A proline on one of the target's helices sat at the centre of this binding site, surrounded by leucines, arginines and several acidic side chains. The target was an antibiotic biosynthesis monooxygenase from Aliikangiella, and the binder was an 84-residue minibinder that faced it with a beta sheet. All structures and outcomes here were computed, and none was tested by experiment.

Target sequence: MIRVIIERQINDGCFHDYLDLIRRARKQATAIDGFIAGELLHEKSNENHAVIISSWENCESWESWLNSEERKAVMSDMRPLLENDEKITVLESSQLLS

Starting binder: MFKEILKEVFKEVFKVVREIIKEGELKNKPYIAITMKVKGVEVYVYIKKTFLVFRFKYEGYIYTAKVKITPDGELKIEKFKKRQ

A model of the two together, with the target as the first chain:
């Protein structure tokens, strides 16, 4: 199991437009084999700082979504709603430290 | 100076948006998103009935713009940001 964190800075006034695109993307991501869970979060004092925390069975499942035509289409629509490029962080368990 | 590319981007985006409004292409759509090229610069545009936003990268900077669409179809720039 891996976790993927996505951070985005949304342009002022585009929050609801972003949410509409994310609802579409979530439906599509949940259909990918190996999807486990996803949560859409926003910084409490800055709703335009959007964070997604998702869990996937393995990197291959995540990469299947990341490279999908469905994701590419949503990202193309989303790009003008963002102030800059998204930051993606792929995380694995620190099992050697337990 | 490369201020001409910024003017060309605005000009071409506004031209396309005015055509979309005139032809009523938003009548049955919640938004229209397009990718266009202006003198080799890729521009991403998201258009709704009341506003549009667009974004492009030029010479290492990201430019974003928000433009209000008035009820009578006029385009008014509300924001323009440059960031590295």
């Amino acid at each position: 199991m891996i976790r993927v964190i996505i951070e985005r800075q949304i342009n002022d006034g585009c929050f609801h437009d972003y949410l509409d695109l994310i609802r579409r993307a979530r439906k599509q991501a949940t259909a990918i084999d190996g999807f486990i869970a996803g949560e859409l979060l926003h910084e409490k004092s800055n709703e335009n700082h959007a964070v997604i925390i998702s869990s996937w069975e393995n990197c291959e499942s995540w990469e299947s979504w990341l490279n999908s035509e469905e994701r590419k289409a949503v990202m193309s629509d989303m790009r003008p709603l963002l102030e800059n490029d998204e930051k993606i962080t792929v995380l694995e368990s620190s099992q050697l430290l337990s | 100076m490369f201020k001409e590319i910024l003017k060309e981007v605005f000009k071409e985006v506004f031209k396309v948006v005015r055509e979309i409004i005139k032809e009523g292409e938003l009548k049955n759509k919640p938004y229209i998103a397009i990718t266009m090229k202006v003198k080799g610069v890729e521009v991403y545009v998201y258009i709704k009935k009341t506003f549009l936003v667009f974004r492009f990268k030029y010479e290492g900077y990201i430019y974003t713009a928000k433009v209000k669409i008035t009820p009578d179809g006029e385009l008014k720039i509300e924001k323009f940001k440059k960031r590295q």

Each mutant was made from the baseline, meaning the best design up to that point, and compared with it. Substituted residues always belonged to the binder, and their contact partners to the target.

The first mutant combined Tyr31→Phe with Lys81→Tyr. Tyr31, in a loop, lay against the target's Leu21 and hydrogen-bonded to Arg24 and Asp77, while Lys81 formed a salt bridge with Glu83. Predicted affinity fell, and the binder could not be placed with confidence. Both substitutions removed a polar bonding group, so either could have been responsible.

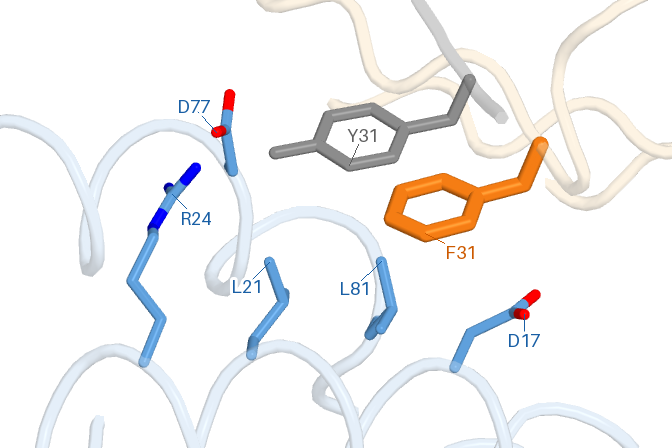
Tyr31→Phe near target Leu21, Arg24 and Asp77, with the old side chain gray, the new one orange and target residues blue. Dashes in these pictures mark polar contacts in a single prediction; the discussion ignores those that don't recur across predictions.

Ala33→Gln and Lys79→Ser came next. Ala33, on the first strand, rested against the target's Asp77, and Lys79 paired with Asp12. Predicted affinity was lower, with no reliable binding arrangement. Glutamine may have crowded a space suited to a methyl group, or the lost charge may have mattered.

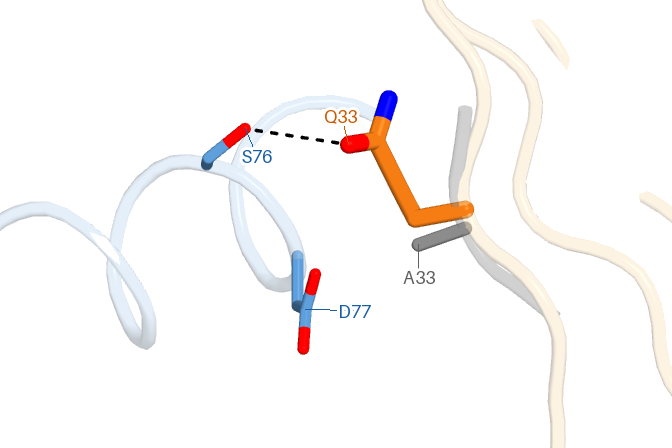
Ala33→Gln beside target Ser76 and Asp77.

Ile34→Val and Val38→Ile, at positions without lasting target contact, accompanied Arg55→Gln on the third strand. Arg55 had hydrogen-bonded to the target backbone at Arg79, Leu82 and Asn84 and formed a salt bridge with Asp85. Predicted affinity rose, and all three substitutions entered the baseline. Gln55 lay against Pro80 and bonded to Arg79 and the Leu82 backbone. Elsewhere, the binder's Thr35 gained a hydrogen bond to Ser76, and its Lys57 came near the similarly charged Arg79. A shorter, neutral amide may have sat more comfortably beside that arginine, although its effect was not isolated.

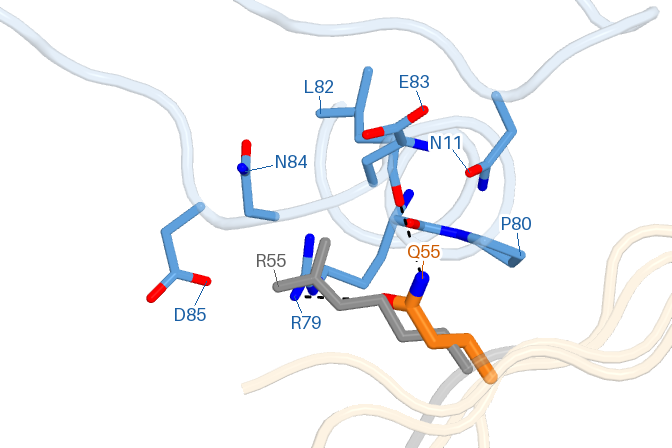
Arg55→Gln among target Arg79, Pro80, Leu82, Asn84 and Asp85.

Lys48→Tyr and Arg83→Gln changed a loop lysine paired with the target's Asp17 and a fifth-strand arginine paired with Glu83. Predicted affinity fell sharply, leaving the binder's position uncertain. Losing positive charges opposite an acidic surface was a plausible cause.

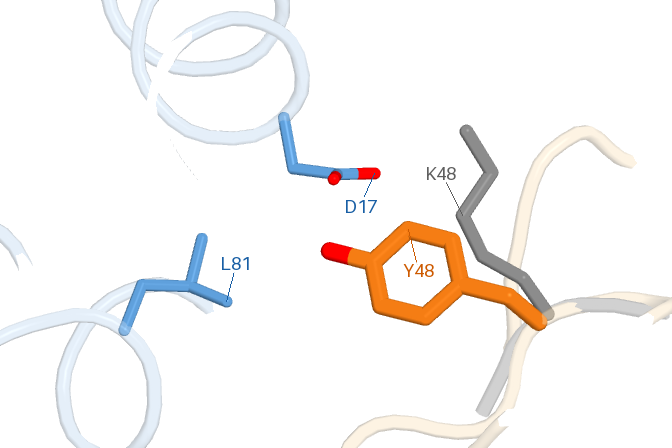
Lys48→Tyr laid onto the earlier design's pose, near target Asp17 and Leu81.

Val53→Leu was made alone, at a third-strand position touching the target's Pro80. Predicted affinity was higher, and the leucine was kept. It still met Pro80, and the binder's Gln55 gained a hydrogen bond to the Arg79 backbone. Proline presents a nonpolar ring, which the longer leucine probably covered more snugly.

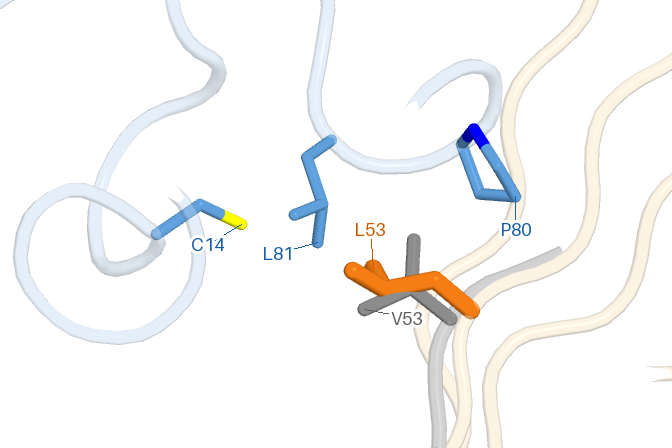
Val53→Leu with target Cys14, Pro80 and Leu81.

Another mutant carried Tyr44→Asp, Lys79→His and Arg83→Leu. Tyr44, on the second strand, spread across the target's Ser76, Arg79 and Pro80; Lys79 only grazed Asp12; and Arg83 paired with Glu83. Predicted affinity was much lower, and no dependable complex emerged. Aspartate could hardly replace a broad aromatic face, though the other substitutions may have contributed.

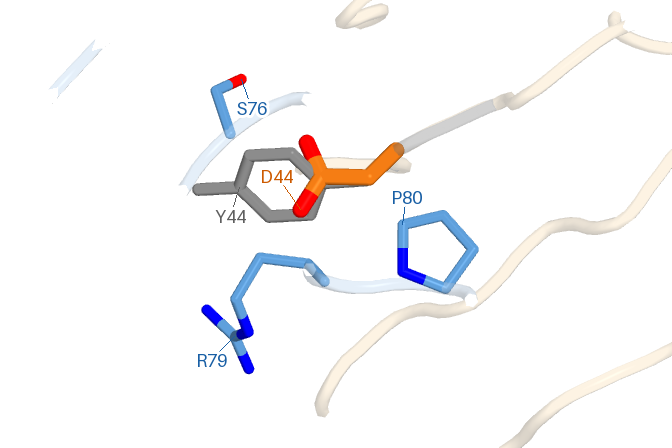
Tyr44→Asp superimposed on the earlier design's pose, by target Ser76, Arg79 and Pro80.

Ile32→Val and Tyr61→Phe altered two strand residues that made no persistent contact with the target. Predicted affinity rose, so both joined the baseline. The new side chains also stayed out of the interface, and the contacts did not explain the gain.

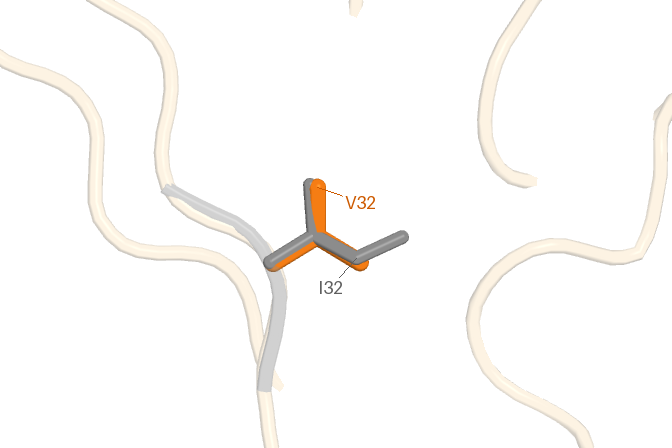
Ile32→Val, with no target residue close enough to draw.

Tyr44→Lys was paired with Lys57→Met. The tyrosine covered the target's Ser76, Arg79 and Pro80, while Lys57 sat near Arg79 and formed a salt bridge with Asp85. A large fall in predicted affinity followed, without a trustworthy placement. Methionine would have relieved one repulsion at the cost of a salt bridge, and Lys44 probably introduced another repulsion where the ring had been.

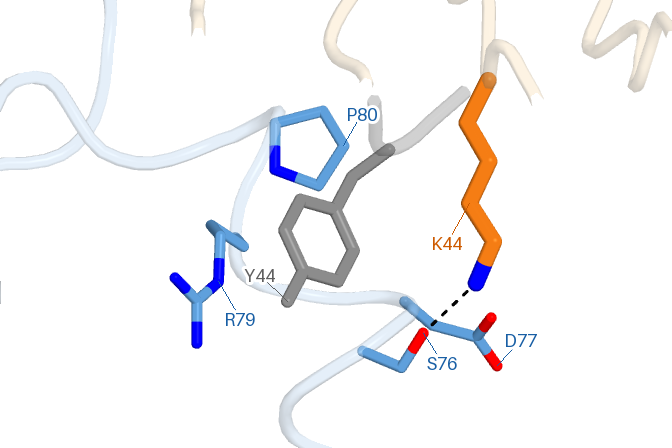
Tyr44→Lys facing target Ser76, Arg79 and Pro80.

Tyr31→Phe returned with Thr64→Ile. Tyr31 still bonded to the target's Arg24 and Asp77, whereas Thr64 merely brushed Asn11, Pro80 and Leu82. Predicted affinity fell steeply, and the binder shifted. Phe31 settled against Asp17, Leu21 and Leu81, and Ile64 made no lasting contact. Among other rearrangements, the binder's Ala33 reached Pro80 as its Leu53 lost it. Both mutants lacking the Tyr31 hydroxyl fared poorly, suggesting that it helped align the binder, although neither tested it alone.

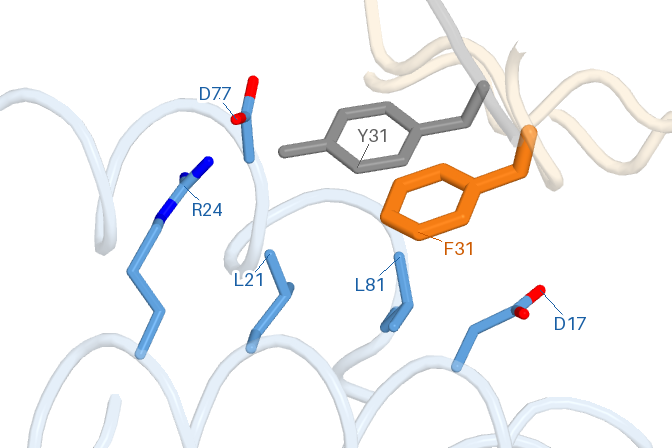
Tyr31→Phe amid target Asp17, Leu21, Arg24, Asp77 and Leu81.

Tyr46→His, Gln55→Leu and Arg83→Glu were tried together. Tyr46 hydrogen-bonded to the target's Asp17 and leaned on Pro80 and Leu81, Gln55 bonded to the Arg79 and Leu82 backbone, and Arg83 paired with Glu83. Predicted affinity was far lower, and the complex was poorly defined. A smaller ring, a side chain unable to hydrogen-bond and an acid facing an acid were all possible causes.

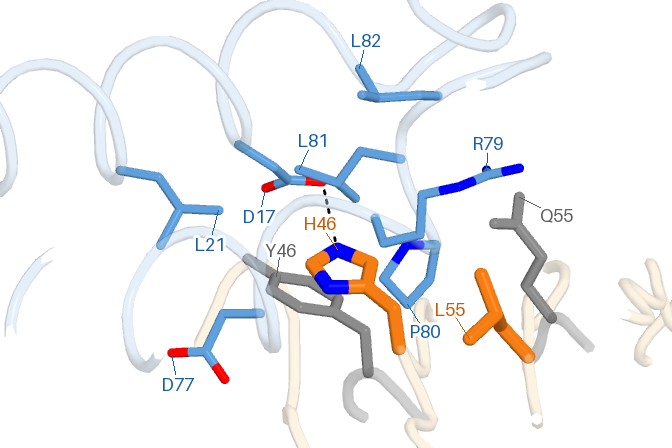
Tyr46→His and Gln55→Leu near target Asp17, Arg79, Pro80, Leu81 and Leu82.

Ile20→Val shortened a residue in the binder's helix that had no regular target partner. Predicted affinity fell greatly, and no convincing arrangement was found. Interface contacts offered no explanation, though the isoleucine may have supported the binder's own fold.

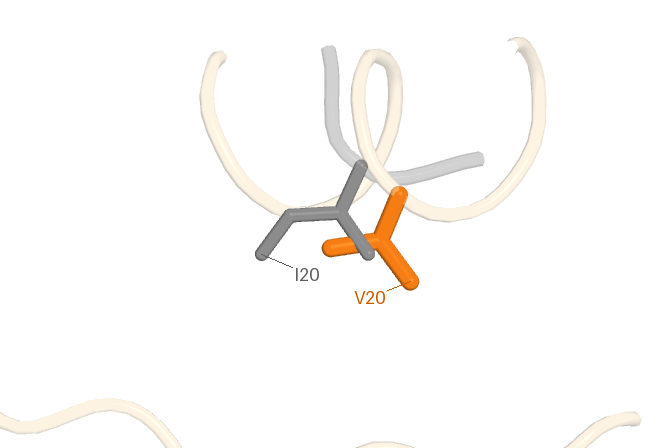
Ile20→Val, with no target residue within drawing range.

Thr35→Val and Gln55→Glu changed the residues that hydrogen-bonded to the target's Ser76 and to its Arg79 and Leu82 backbone, respectively. The mutant had much lower predicted affinity and no settled position. Valine lacks threonine's hydroxyl, and charged glutamate cannot donate hydrogen bonds to backbone carbonyls, so both attachments were probably lost.

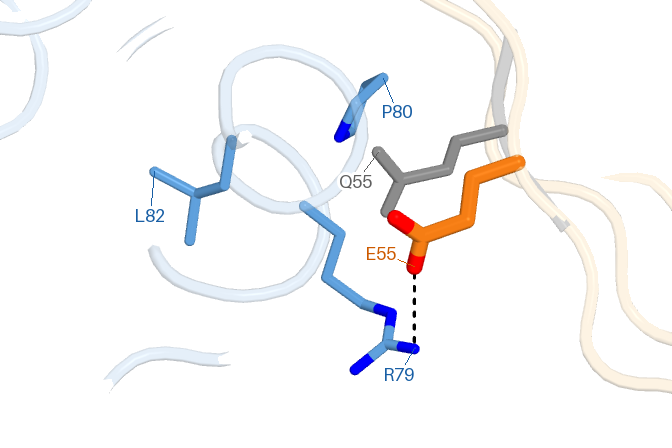
Gln55→Glu next to target Arg79, Pro80 and Leu82.

Tyr46→Pro came with Phe51→Tyr. Tyr46 spanned the target's Asp17, Pro80 and Leu81, while Phe51 only skimmed Asp17. Predicted affinity fell heavily, and the binding geometry was unresolved. Proline was the likelier cause, since it removes both the aromatic side chain and a backbone NH of the kind that holds strands together.

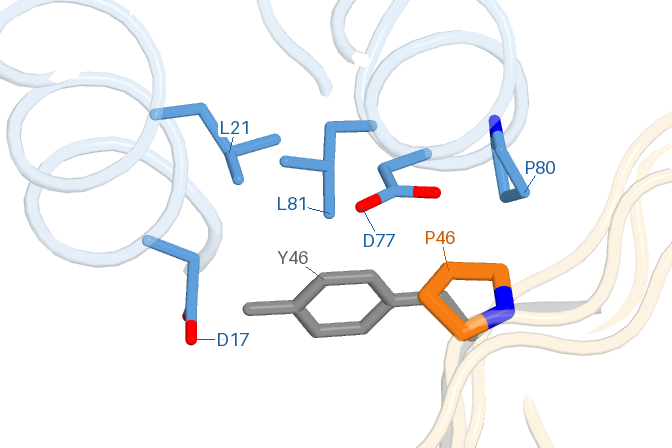
Tyr46→Pro overlaid on the earlier design's pose, near target Asp17, Pro80 and Leu81.

Phe10→Leu, at a helix position outside the interface, joined Thr35→Val and Arg83→His, whose old side chains bonded to the target's Ser76 and Glu83. Predicted affinity was essentially unchanged, and the baseline stood. Val35 just brushed Ser76, and His83 rested against Glu83 without a salt bridge. The binder's Lys81 lost a hydrogen bond to Asn11, while its Lys79 gained a possibly compensating salt bridge to Asp12.

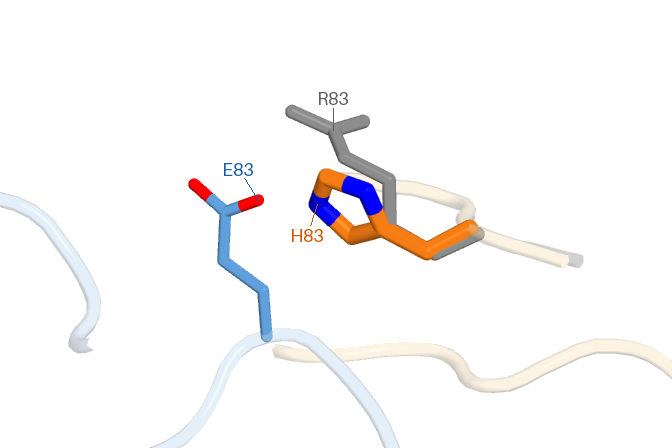
Arg83→His beside target Glu83.

Thr35→Val and Arg83→His, again opposite Ser76 and Glu83, were then combined with Ile21→Leu, at another binder helix position without a target partner. Predicted affinity held level, and nothing was carried forward. Val35 and His83 behaved as before, while the binder's Lys81 lost its bonds to Asn11 and Glu83, suggesting that those were dispensable here.

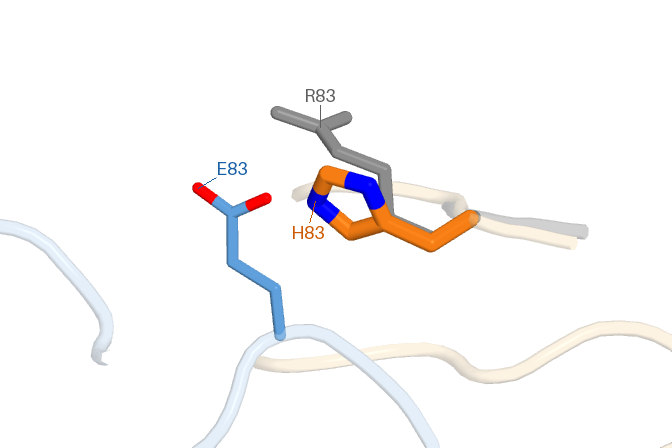
Arg83→His opposite target Glu83.

Thr35→Val and Arg83→His were also tested by themselves, replacing only the partners of Ser76 and Glu83. Predicted affinity stayed about the same, and the baseline was retained. Val35 again grazed Ser76 and His83 lay against Glu83, so the original polar bonds apparently contributed little. This tolerance pointed to Gln55→Glu as the likely cause of the earlier fall with Thr35→Val.

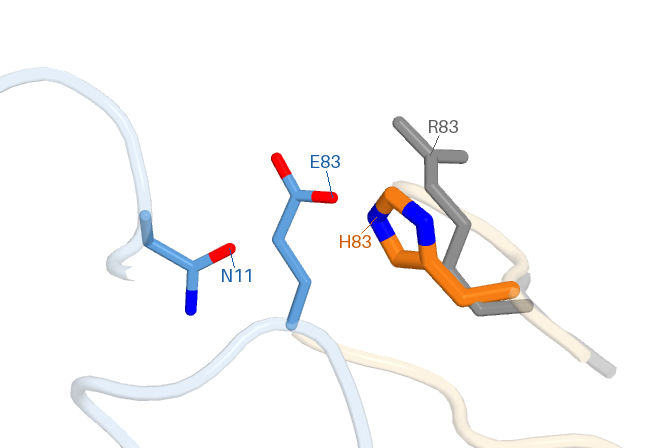
Arg83→His with target Asn11 and Glu83.

Ile5→Leu, Ile62→Thr and Arg83→His followed. Ile5 had no regular target contact, Ile62 on the fourth strand touched Asn84, and Arg83 paired with Glu83. There was no appreciable change in predicted affinity, and none was adopted. Thr62 kept the contact with Asn84 and added a hydrogen bond to it, while His83 leaned on Glu83. Gains may have been offset by losses, such as the contact between the binder's Gln55 and Pro80.

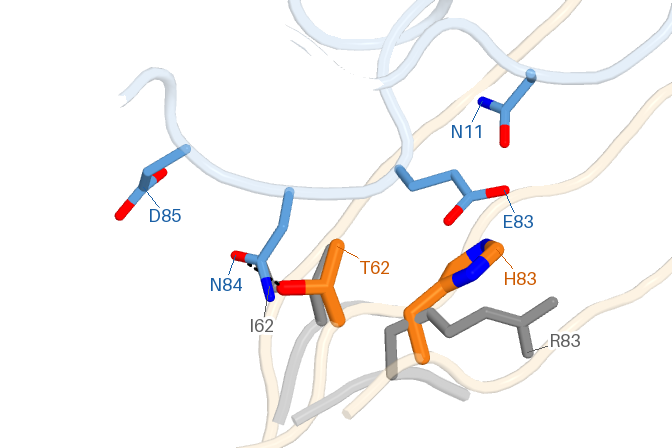
Ile62→Thr and Arg83→His by target Glu83 and Asn84.

Ala33→Asn, Ile62→Leu and Lys81→Thr formed another mutant. Ala33 touched the target's Asp77, Ile62 touched Asn84, and Lys81 bonded to Asn11 and Glu83. Predicted affinity was far lower, and the binder could not be reliably positioned. As with glutamine earlier, crowding at position 33 was plausible but could not be separated from the other changes.

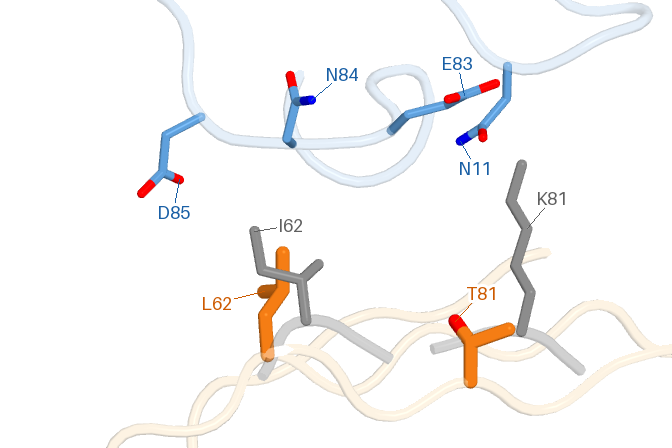
Ile62→Leu and Lys81→Thr near target Asn11, Glu83 and Asn84.

The best design overall carried Ile32→Val, Ile34→Val, Val38→Ile, Val53→Leu, Arg55→Gln and Tyr61→Phe. Its predicted affinity was far higher than the starting binder's, and its interface was modelled with confidence.

Final binder: MFKEILKEVFKEVFKVVREIIKEGELKNKPYVAVTMKIKGVEVYVYIKKTFLLFQFKYEGFIYTAKVKITPDGELKIEKFKKRQ

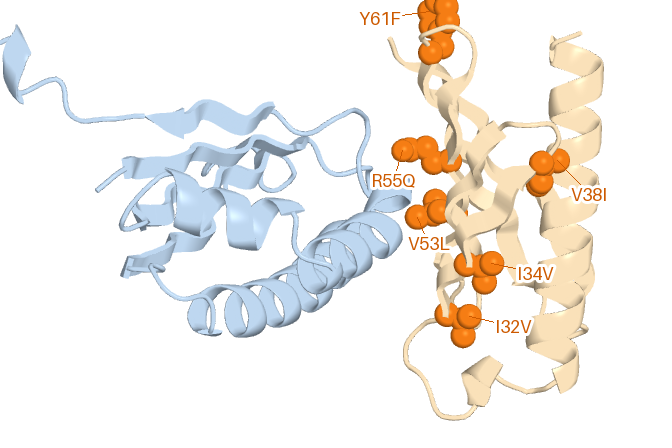
The whole final complex, with the target pale blue, the binder pale orange and side chains that differ from the start as orange spheres.

The predictions favored a binder that surrounded the target's Pro80 with aromatic and nonpolar side chains: tyrosines at 44 and 46, and leucine at 53, the only gain traced to a single substitution. Around this centre they favored hydrogen bonds from Tyr31 to the target's Arg24 and Asp77, from Tyr46 to Asp17, and from a neutral Gln55 to the target backbone. A small residue at 33 and lysines at 48 and 57, facing Asp17 and Asp85, completed the pattern, while binder positions 35, 62 and 83 tolerated valine, threonine and histidine, respectively.

Mostly on the evidence of combined substitutions, the predictions argued against replacing the interface tyrosines, enlarging Ala33, putting an acidic or nonpolar residue at 55, or stripping several positive charges from the rim. They also disfavored shortening the binder's Ile20, even though it lay outside the interface.